Biochemist: The target is a HEPN domain-containing protein from Bacteroidota: MTDDYREYIGQWFEKADHDIIAAKSLIEIRPLILDVACFHCQQAVEKYLKAFLVYKEVDFEKTHNIRLLQNKCAAMDADFSQLDFKNLNTFAVDARYPDFISPSVEEAKEYLIIAEKIKELVISKVKLA

The starting minibinder is: QSEELDELADALVNTMDDTREIMAEIRDDPDFSEEEIDEILEFMGPILAKQADILADIRREQQ

In silico complex, binder last:
């Protein structure tokens, strides 16, 4: 793997890590801004899955749908097939849901756990050295 | 704590750039109708505004 390609994959990880940091902080600070926290959880998952697909040299279209990204990842590695995102995909940019979804603190915390689980899975599969 | 707020501020700056980039991409995407673009931007606009408000609050406290 070339240095440029490794750097490109690393940029996806860096962007996703920023979303994790934001989500964690937004769930803890007051006043709670849980819709923004859940948006960051969805963005983190999307970016980690895209990083895995870039690593596997699998093309993906411009999509924000994490279930479609999961299907592509699962075709390459079956460990992705059993992931359960719950309702996290409702925060995808182009999901076409009603204008407002008001998540609970419990839902936002669950989505953060999901996002961190996806981060750990992708990191375990992607060898950057 | 100040280190935690610095970390959040940095994350917000970077993720706000990503949010703006997505909004620009959506505006020019031929696969979306103007109504669909408006709906997506109505979802994203408030998120970006809330991120900006949080960042401004952090910077005010750091002065």
């Amino acid at each position: 793997m070339t240095d440029d390609y490794r750097e490109y994959i690393g940029q996806w990880f860096e962007k996703a890590d920023h979303d994790i940091i934001a989500a964690k902080s937004l769930i803890e600070i007051r006043p709670l801004i849980l819709d923004v926290a859940c948006f960051h959880c969805q963005q983190a998952v999307e970016k980690y899955l895209k990083a895995f697909l870039v690593y596997k040299e699998v093309d993906f279209e411009k999509t924000h749908n994490i279930r479609l990204l999961q299907n592509k990842c699962a075709a390459m590695d079956a460990d992705f097939s059993q992931l359960d995102f719950k309702n996290l995909n409702t925060f995808a940019v182009d999901a076409r849901y009603p204008d407002f979804i008001s998540p609970s603190v419990e839902e936002a915390k669950e989505y953060l756990i999901i996002a961190e689980k996806i981060k750990e899975l992708v990191i375990s599969k992607v060898k950057l050295a | 704590q100040s280190e935690e707020l610095d970390e959040l501020a940095d994350a917000l700056v970077n993720t706000m750039d990503d949010t703006r980039e997505i909004m620009a991409e959506i505006r020019d995407d031929p696969d979306f109708s103007e109504e669909e673009i408006d709906e997506i931007l109505e979802f994203m606009g408030p998120i970006l505004a809330k991120q900006a408000d949080i960042l401004a609050d952090i910077r005010r406290e750091q002065q």

Structural biologist: Every structure and every effect on binding here is computed from a model's assessment of the interface, not measured.

Biochemist: Binder Glu25 and Glu36 form salt bridges with target Lys62 and Arg96, respectively. What do E25Q and E36L do?

Structural biologist: Together they are predicted to weaken binding. Gln25 has no stable contact and Leu36 only grazes Arg96. Binder Asp29 picks up Lys62, apparently too little to replace both charge pairs.

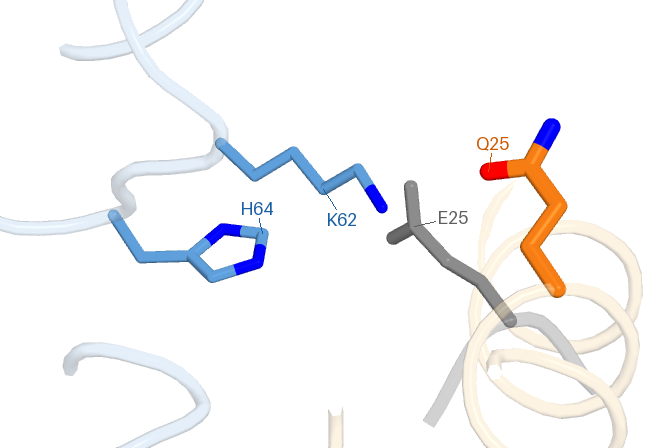
E25Q near target Lys62 and His64, with the old side chain gray, the new one orange and target residues blue. Here and below, any dashes link polar atoms that lie close in one sampled model; the text follows the consensus of the predictions, so the two can differ.

Biochemist: Binder Gln51, in helix 2, hydrogen-bonds to target His40. What about Q51Y?

Structural biologist: The calculation strongly disfavors it and cannot place the binder reliably. The ring may be too bulky to reproduce glutamine's hydrogen bond.

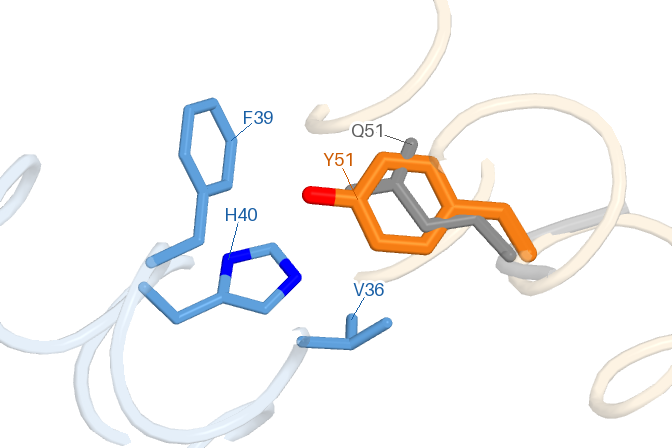
Q51Y overlaid on the earlier pose, with target Val36, Phe39 and His40.

Biochemist: Binder Phe43 rests against target Phe39, Phe91 and Val93, and Ile54 against target Ile33. What about F43Y with I54S?

Structural biologist: This variant is more likely to bind, by the model, and becomes the template. Tyr43 keeps the packing and hydrogen-bonds to Phe91's backbone, while Ser54 makes little contact. The added bond could explain the gain, though the mutations come together.

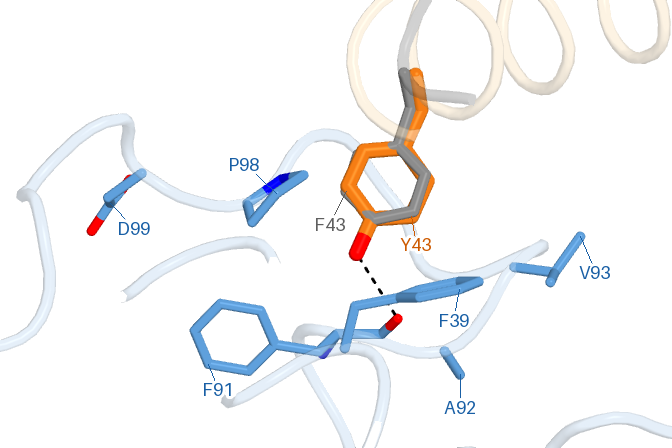
F43Y with target Phe39, Phe91 and Val93.

Biochemist: Binder Ala11, in helix 1, sits against target His18 and Ile21. How does A11P fare?

Structural biologist: It is computed to be very unfavorable. Pro11 keeps both contacts, but binder Glu7 loses Ile21 and binder Asp18 loses target Lys15. Proline, lacking a backbone NH, probably distorts the helix.

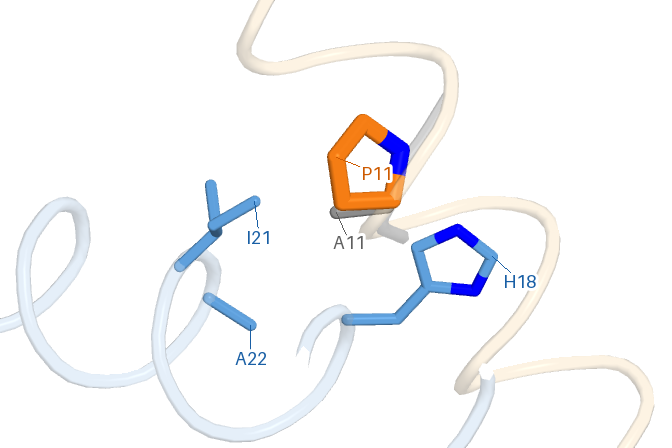
A11P with target His18, Ile21 and Ala22.

Biochemist: Binder Glu4 has no regular partner. And E4R?

Structural biologist: Predicted binding is essentially unchanged, so Glu4 stays. Arg4 forms a salt bridge with target Glu28, perhaps too exposed to water to matter much.

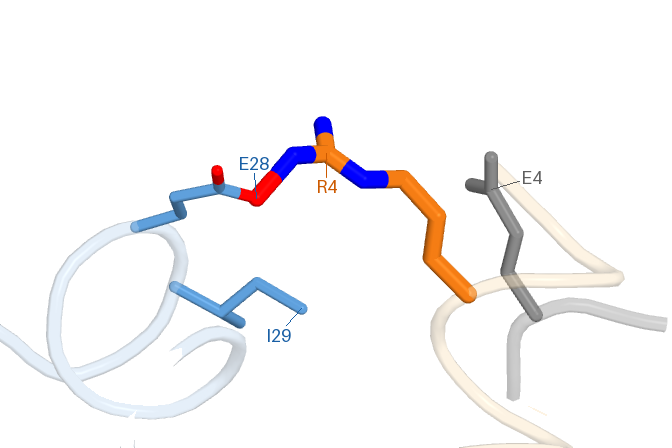
E4R with target Glu28 and Ile29.

Biochemist: Consider E7W, A11K, I40L and I47V. Glu7 touches target Ile21, Ala11 target His18 and Ile21, Ile40 target Val93 and Asp94, and Ile47 target Phe39.

Structural biologist: That variant is far less likely to bind, by the model, and has no dependable pose. Lysine may crowd alanine's small space, but no mutation can be singled out.

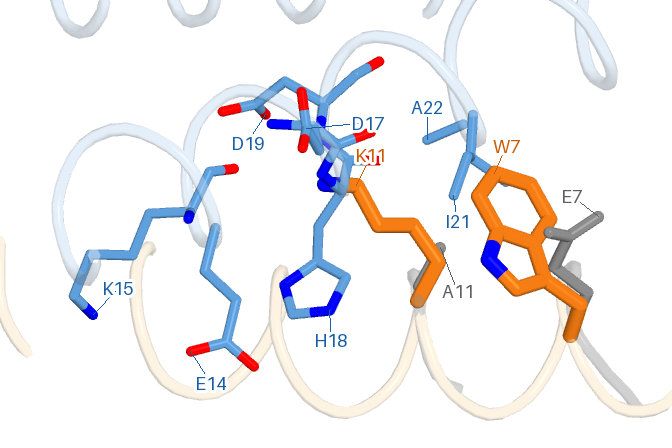
A11K and E7W overlaid on the earlier pose, with target His18 and Ile21.

Biochemist: What about N14H, Y43F, M44L and S54I? Asn14 touches target His18, Tyr43 bonds to target Phe91, Met44 touches target Val93, and Ser54 skims target Leu26 and Ile33.

Structural biologist: The calculation finds little difference, and the template stands. His14 keeps His18, Phe43 loses the hydrogen bond, Leu44 adds target Phe39, and Ile54 packs more fully. Extra nonpolar contact may offset the lost bond.

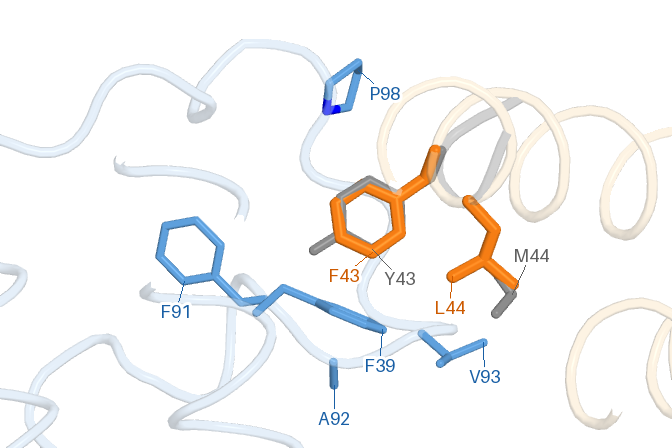
Y43F and M44L with target Phe39, Phe91 and Val93.

Biochemist: Binder Phe32, in the loop, brushes target Asp94, and Ile47 meets target Phe39. What do F32W and I47Y do?

Structural biologist: They are disfavored by the calculation. Trp32 reaches target Lys62 and Tyr47 bonds to target Phe91's backbone, but the binder shifts, losing several helix 1 contacts. The larger rings may fit only by displacing it.

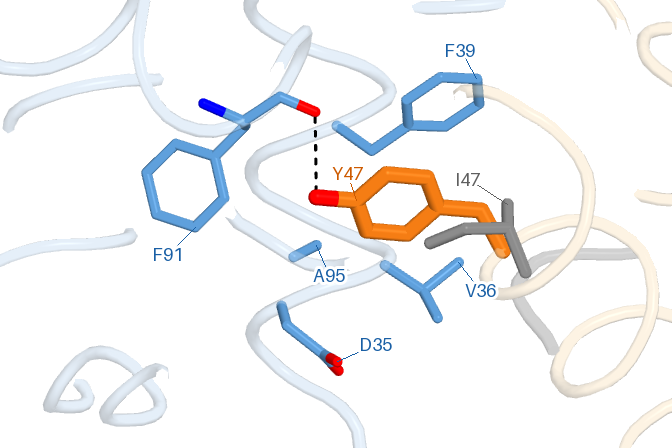
I47Y with target Asp35, Val36, Phe39 and Phe91.

Biochemist: And A11S, N14H, I22L and Y43V? Ala11 and Asn14 touch target His18, Ile22 touches target Val93, and Tyr43 lies against target Phe39, Phe91 and Val93.

Structural biologist: The combination is predicted to weaken binding. The first three keep their contacts, but Val43 has none that persist, making the missing ring the likeliest cause.

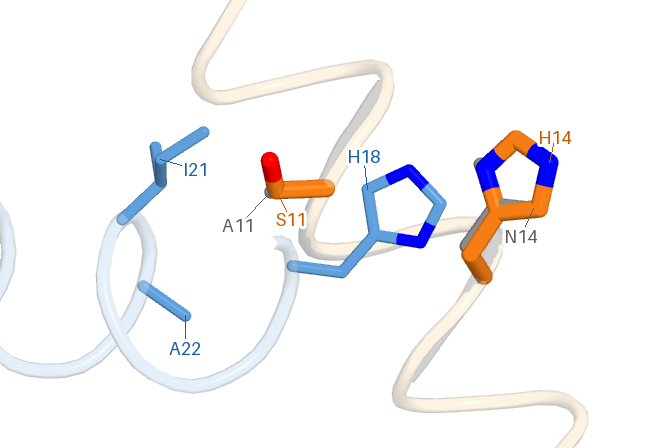
A11S and N14H with target His18, Ile21 and Ala22.

Biochemist: Take L12I, N14Y, E39F and I47W. Leu12 grazes target Ala22, Asn14 touches target His18, Glu39 has no stable partner, and Ile47 meets target Phe39.

Structural biologist: These are computed to be highly unfavorable. Tyr14 and Trp47 hydrogen-bond to target Asp19 and Asp35, respectively, but the pose moves and binder Glu7 and Ala11 lose their partners. Added bulk again seems to unseat helix 1.

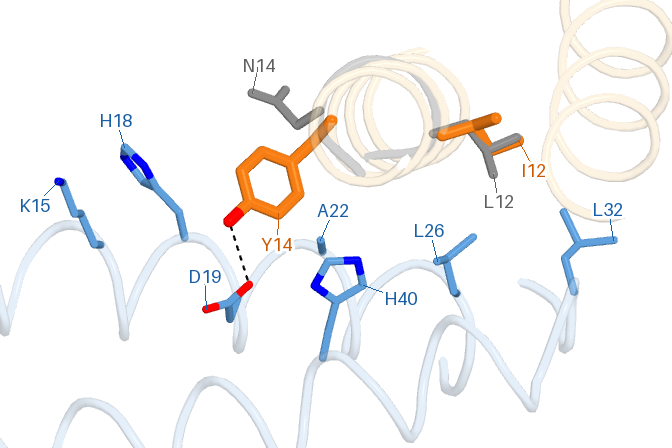
N14Y and L12I with target His18, Asp19, Ala22 and Leu26, the old binder overlaid on the new pose.

Biochemist: Binder Leu8 touches target Ser25. What does L8Y do?

Structural biologist: It is predicted to strengthen binding and joins the template. Tyr8 spreads across target Ile21, Ser25, Glu28 and Ile29, and hydrogen-bonds to Glu28. This partly polar surface seems to suit a ring tipped with a hydroxyl.

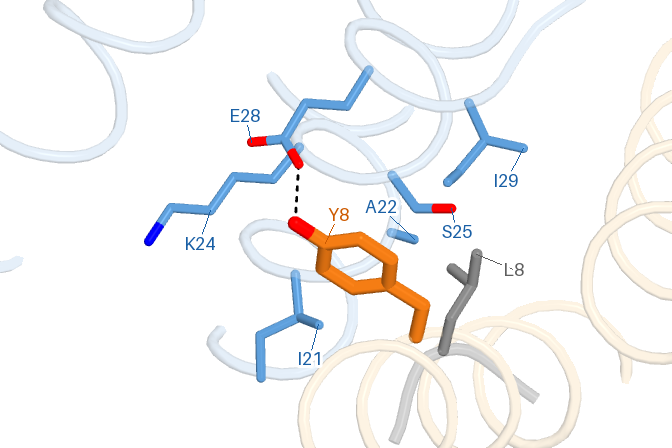
L8Y with target Ile21, Ser25, Glu28 and Ile29.

Biochemist: What about D18A, E36Q, K50W and I58G? Asp18, Glu36 and Lys50 pair with target Lys15, Arg96 and Asp35, respectively, and Ile58 touches target Ile29.

Structural biologist: The calculation heavily disfavors them, leaving the pose uncertain. Removing three salt bridges could explain that, as could the bulky tryptophan or helix-loosening glycine.

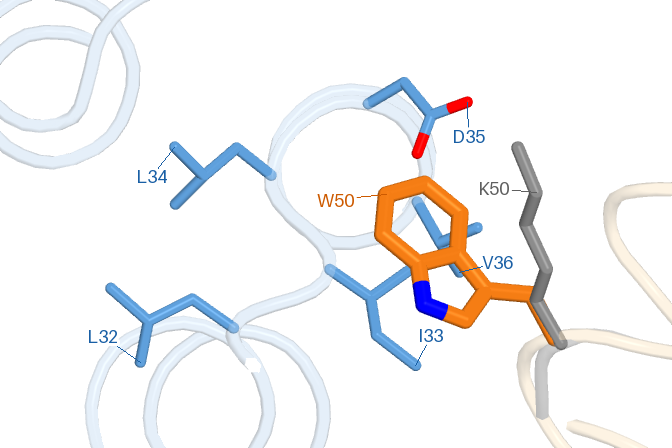
K50W overlaid on the earlier pose, with target Ile33, Asp35 and Val36.

Biochemist: Binder Leu12 only brushes target Ala22 and Ser25. And L12S?

Structural biologist: Binding is predicted to weaken sharply. Ser12 makes no lasting contact, and binder Tyr8 loses target Ile21 and its bond to Glu28. Leucine may support the helix that positions Tyr8, since its own contacts explain little.

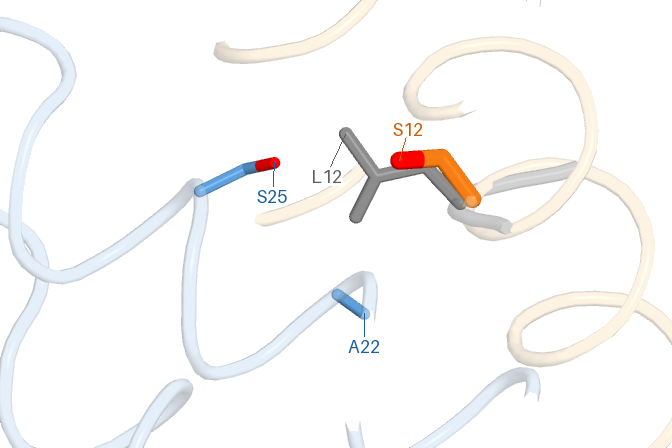
L12S with target Ala22 and Ser25.

Biochemist: Binder Asn14 leans on target His18. What does N14H do alone?

Structural biologist: By the model, it is neutral, and Asn14 stays. His14 makes the same contact, apparently adding nothing.

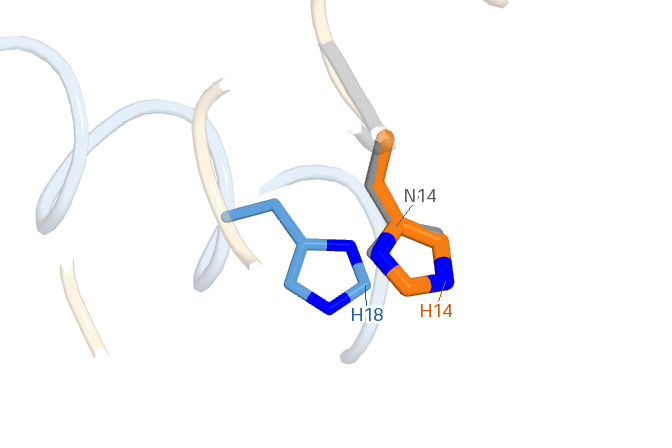
N14H with target His18.

Biochemist: What if binder Gln51, the partner of target His40, gets Q51L?

Structural biologist: It is much less likely to bind, by the model, and no trustworthy pose emerges. Leucine is near glutamine's size but cannot hydrogen-bond. Together with Q51Y, this suggests the site needs a well-placed polar group.

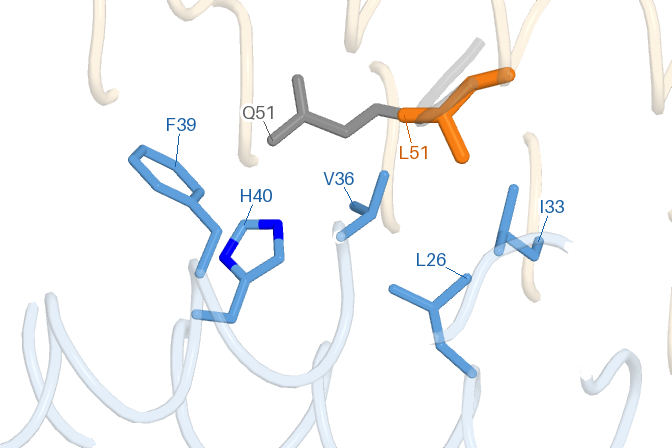
Q51L overlaid on the earlier pose, with target Val36, Phe39 and His40.

Biochemist: Consider Y8R, A11M, D29E and K50A. Tyr8 bonds to target Glu28, Ala11 nestles against target His18, Ile21 and Ala22, Asp29 pairs with target Lys62, and Lys50 with target Asp35.

Structural biologist: The set is strongly disfavored by the calculation, with no credible placement. Losing the ring, crowding position 11 and removing lysine's charge are all plausible causes.

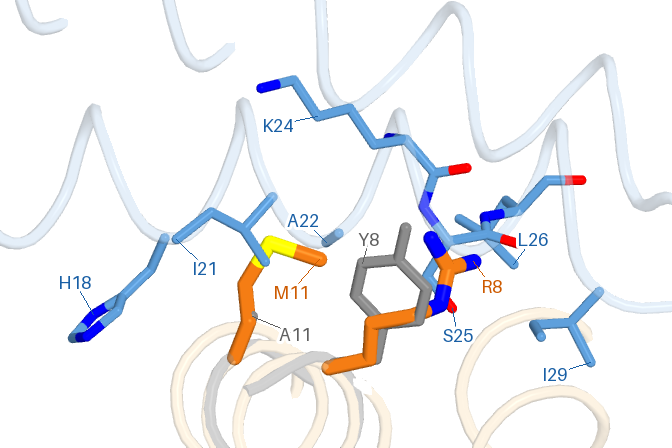
Y8R and A11M overlaid on the earlier pose, with target His18, Ile21 and Ser25.

Biochemist: And Q1S, E4R, F32Y and D57Q? Gln1 has no partner, Glu4 now sits near the like-charged target Glu28, Phe32 touches target Asp94, and Asp57 grazes target Arg30 and Pro31.

Structural biologist: This variant is computed to be favorable and becomes the template. Arg4 pairs with Glu28 and Tyr32 hydrogen-bonds to Asp94, while Ser1 and Gln57 touch little or nothing. E4R was neutral earlier, but here it relieves a likely repulsion, so either new interaction may help.

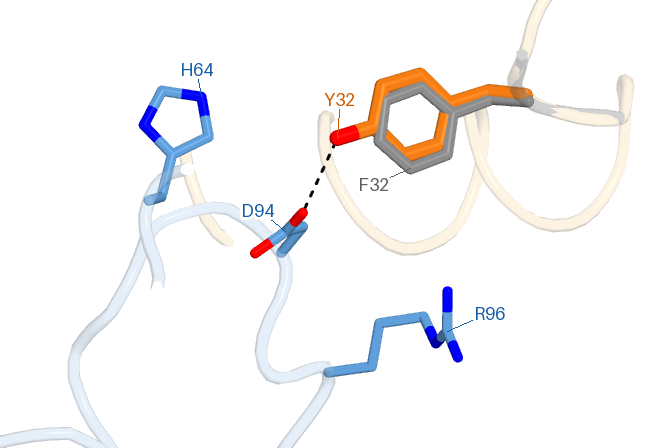
F32Y with target His64, Asp94 and Arg96.

Biochemist: Binder Asp29 pairs with target Lys62, and Ile40 touches target Val93 and Asp94. What about D29E with I40L?

Structural biologist: Predicted binding hardly moves, so neither is kept. Glu29 preserves the salt bridge. Leu40 loses Val93 and binder Tyr32 loses Asp94, perhaps balanced by binder Asp18 reaching target Lys47 and Met44 reaching target Phe39.

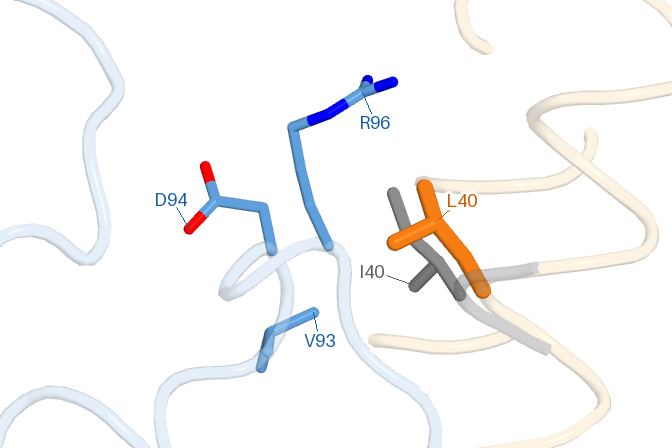
I40L with target Val93, Asp94 and Arg96.

Biochemist: Binder Glu39 now pairs with target Arg96, and Tyr43 still lies against target Phe39, Phe91 and Val93. What do E39D and Y43L do?

Structural biologist: They are computed to be unfavorable. Asp39 loses the salt bridge and Leu43 merely skims target Ala95. Both probably lack the necessary reach.

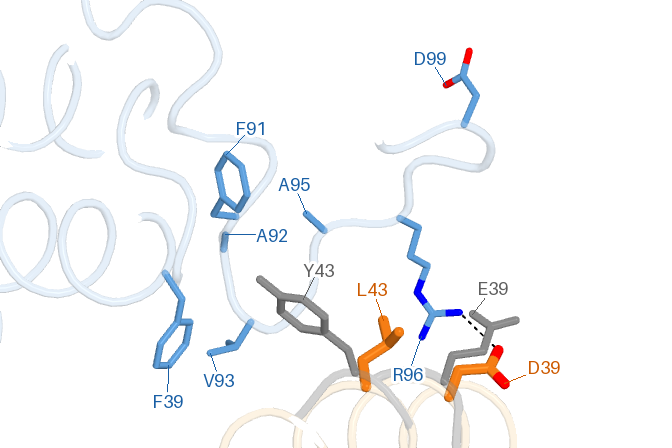
Y43L and E39D with target Phe39, Phe91, Val93 and Arg96.

Biochemist: Which design comes out best?

Structural biologist: The template carrying Q1S, E4R, L8Y, F32Y, F43Y, I54S and D57Q has a confidently modelled interface and is predicted to bind far better than the start: SSERLDEYADALVNTMDDTREIMAEIRDDPDYSEEEIDEILEYMGPILAKQADSLAQIRREQQ

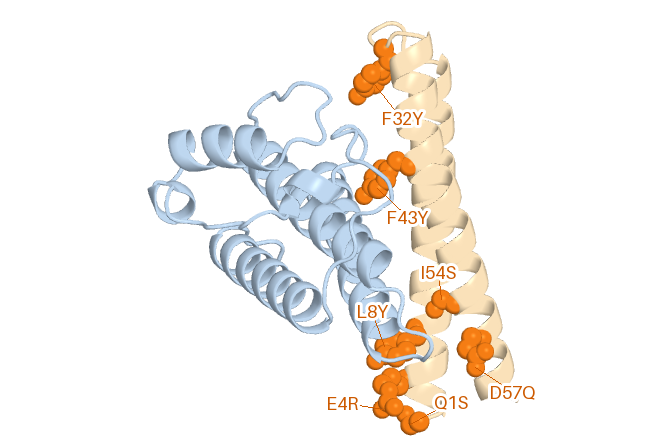
The final complex, with the target pale blue, the binder pale orange and changed side chains as orange spheres.

Biochemist: So what does this target want from a binder?

Structural biologist: The clearest evidence, from single mutations, favors tyrosine at binder position 8, reaching target Glu28, and glutamine at 51, bonding to target His40. Alanine at 11 and leucine at 12 seem to keep helix 1 seated.

The combined variants suggest an aromatic ring at binder position 43, against target Phe39, Phe91 and Val93, with moderate nonpolar side chains at 40, 44 and 47. They also support tyrosine at 32 beside target Asp94 and complementary charges: binder Arg4 and Lys50 facing target Glu28 and Asp35, and binder acids at 18, 29, 36 and 39 facing target Lys15, Lys62 and Arg96.

The predictions disfavor proline at binder position 11, serine at 12, and leucine or tyrosine at 51. Less directly, they argue against long side chains at 11, large rings at 47 and removing several salt bridges at once. New contacts appear to help only when the existing fit survives.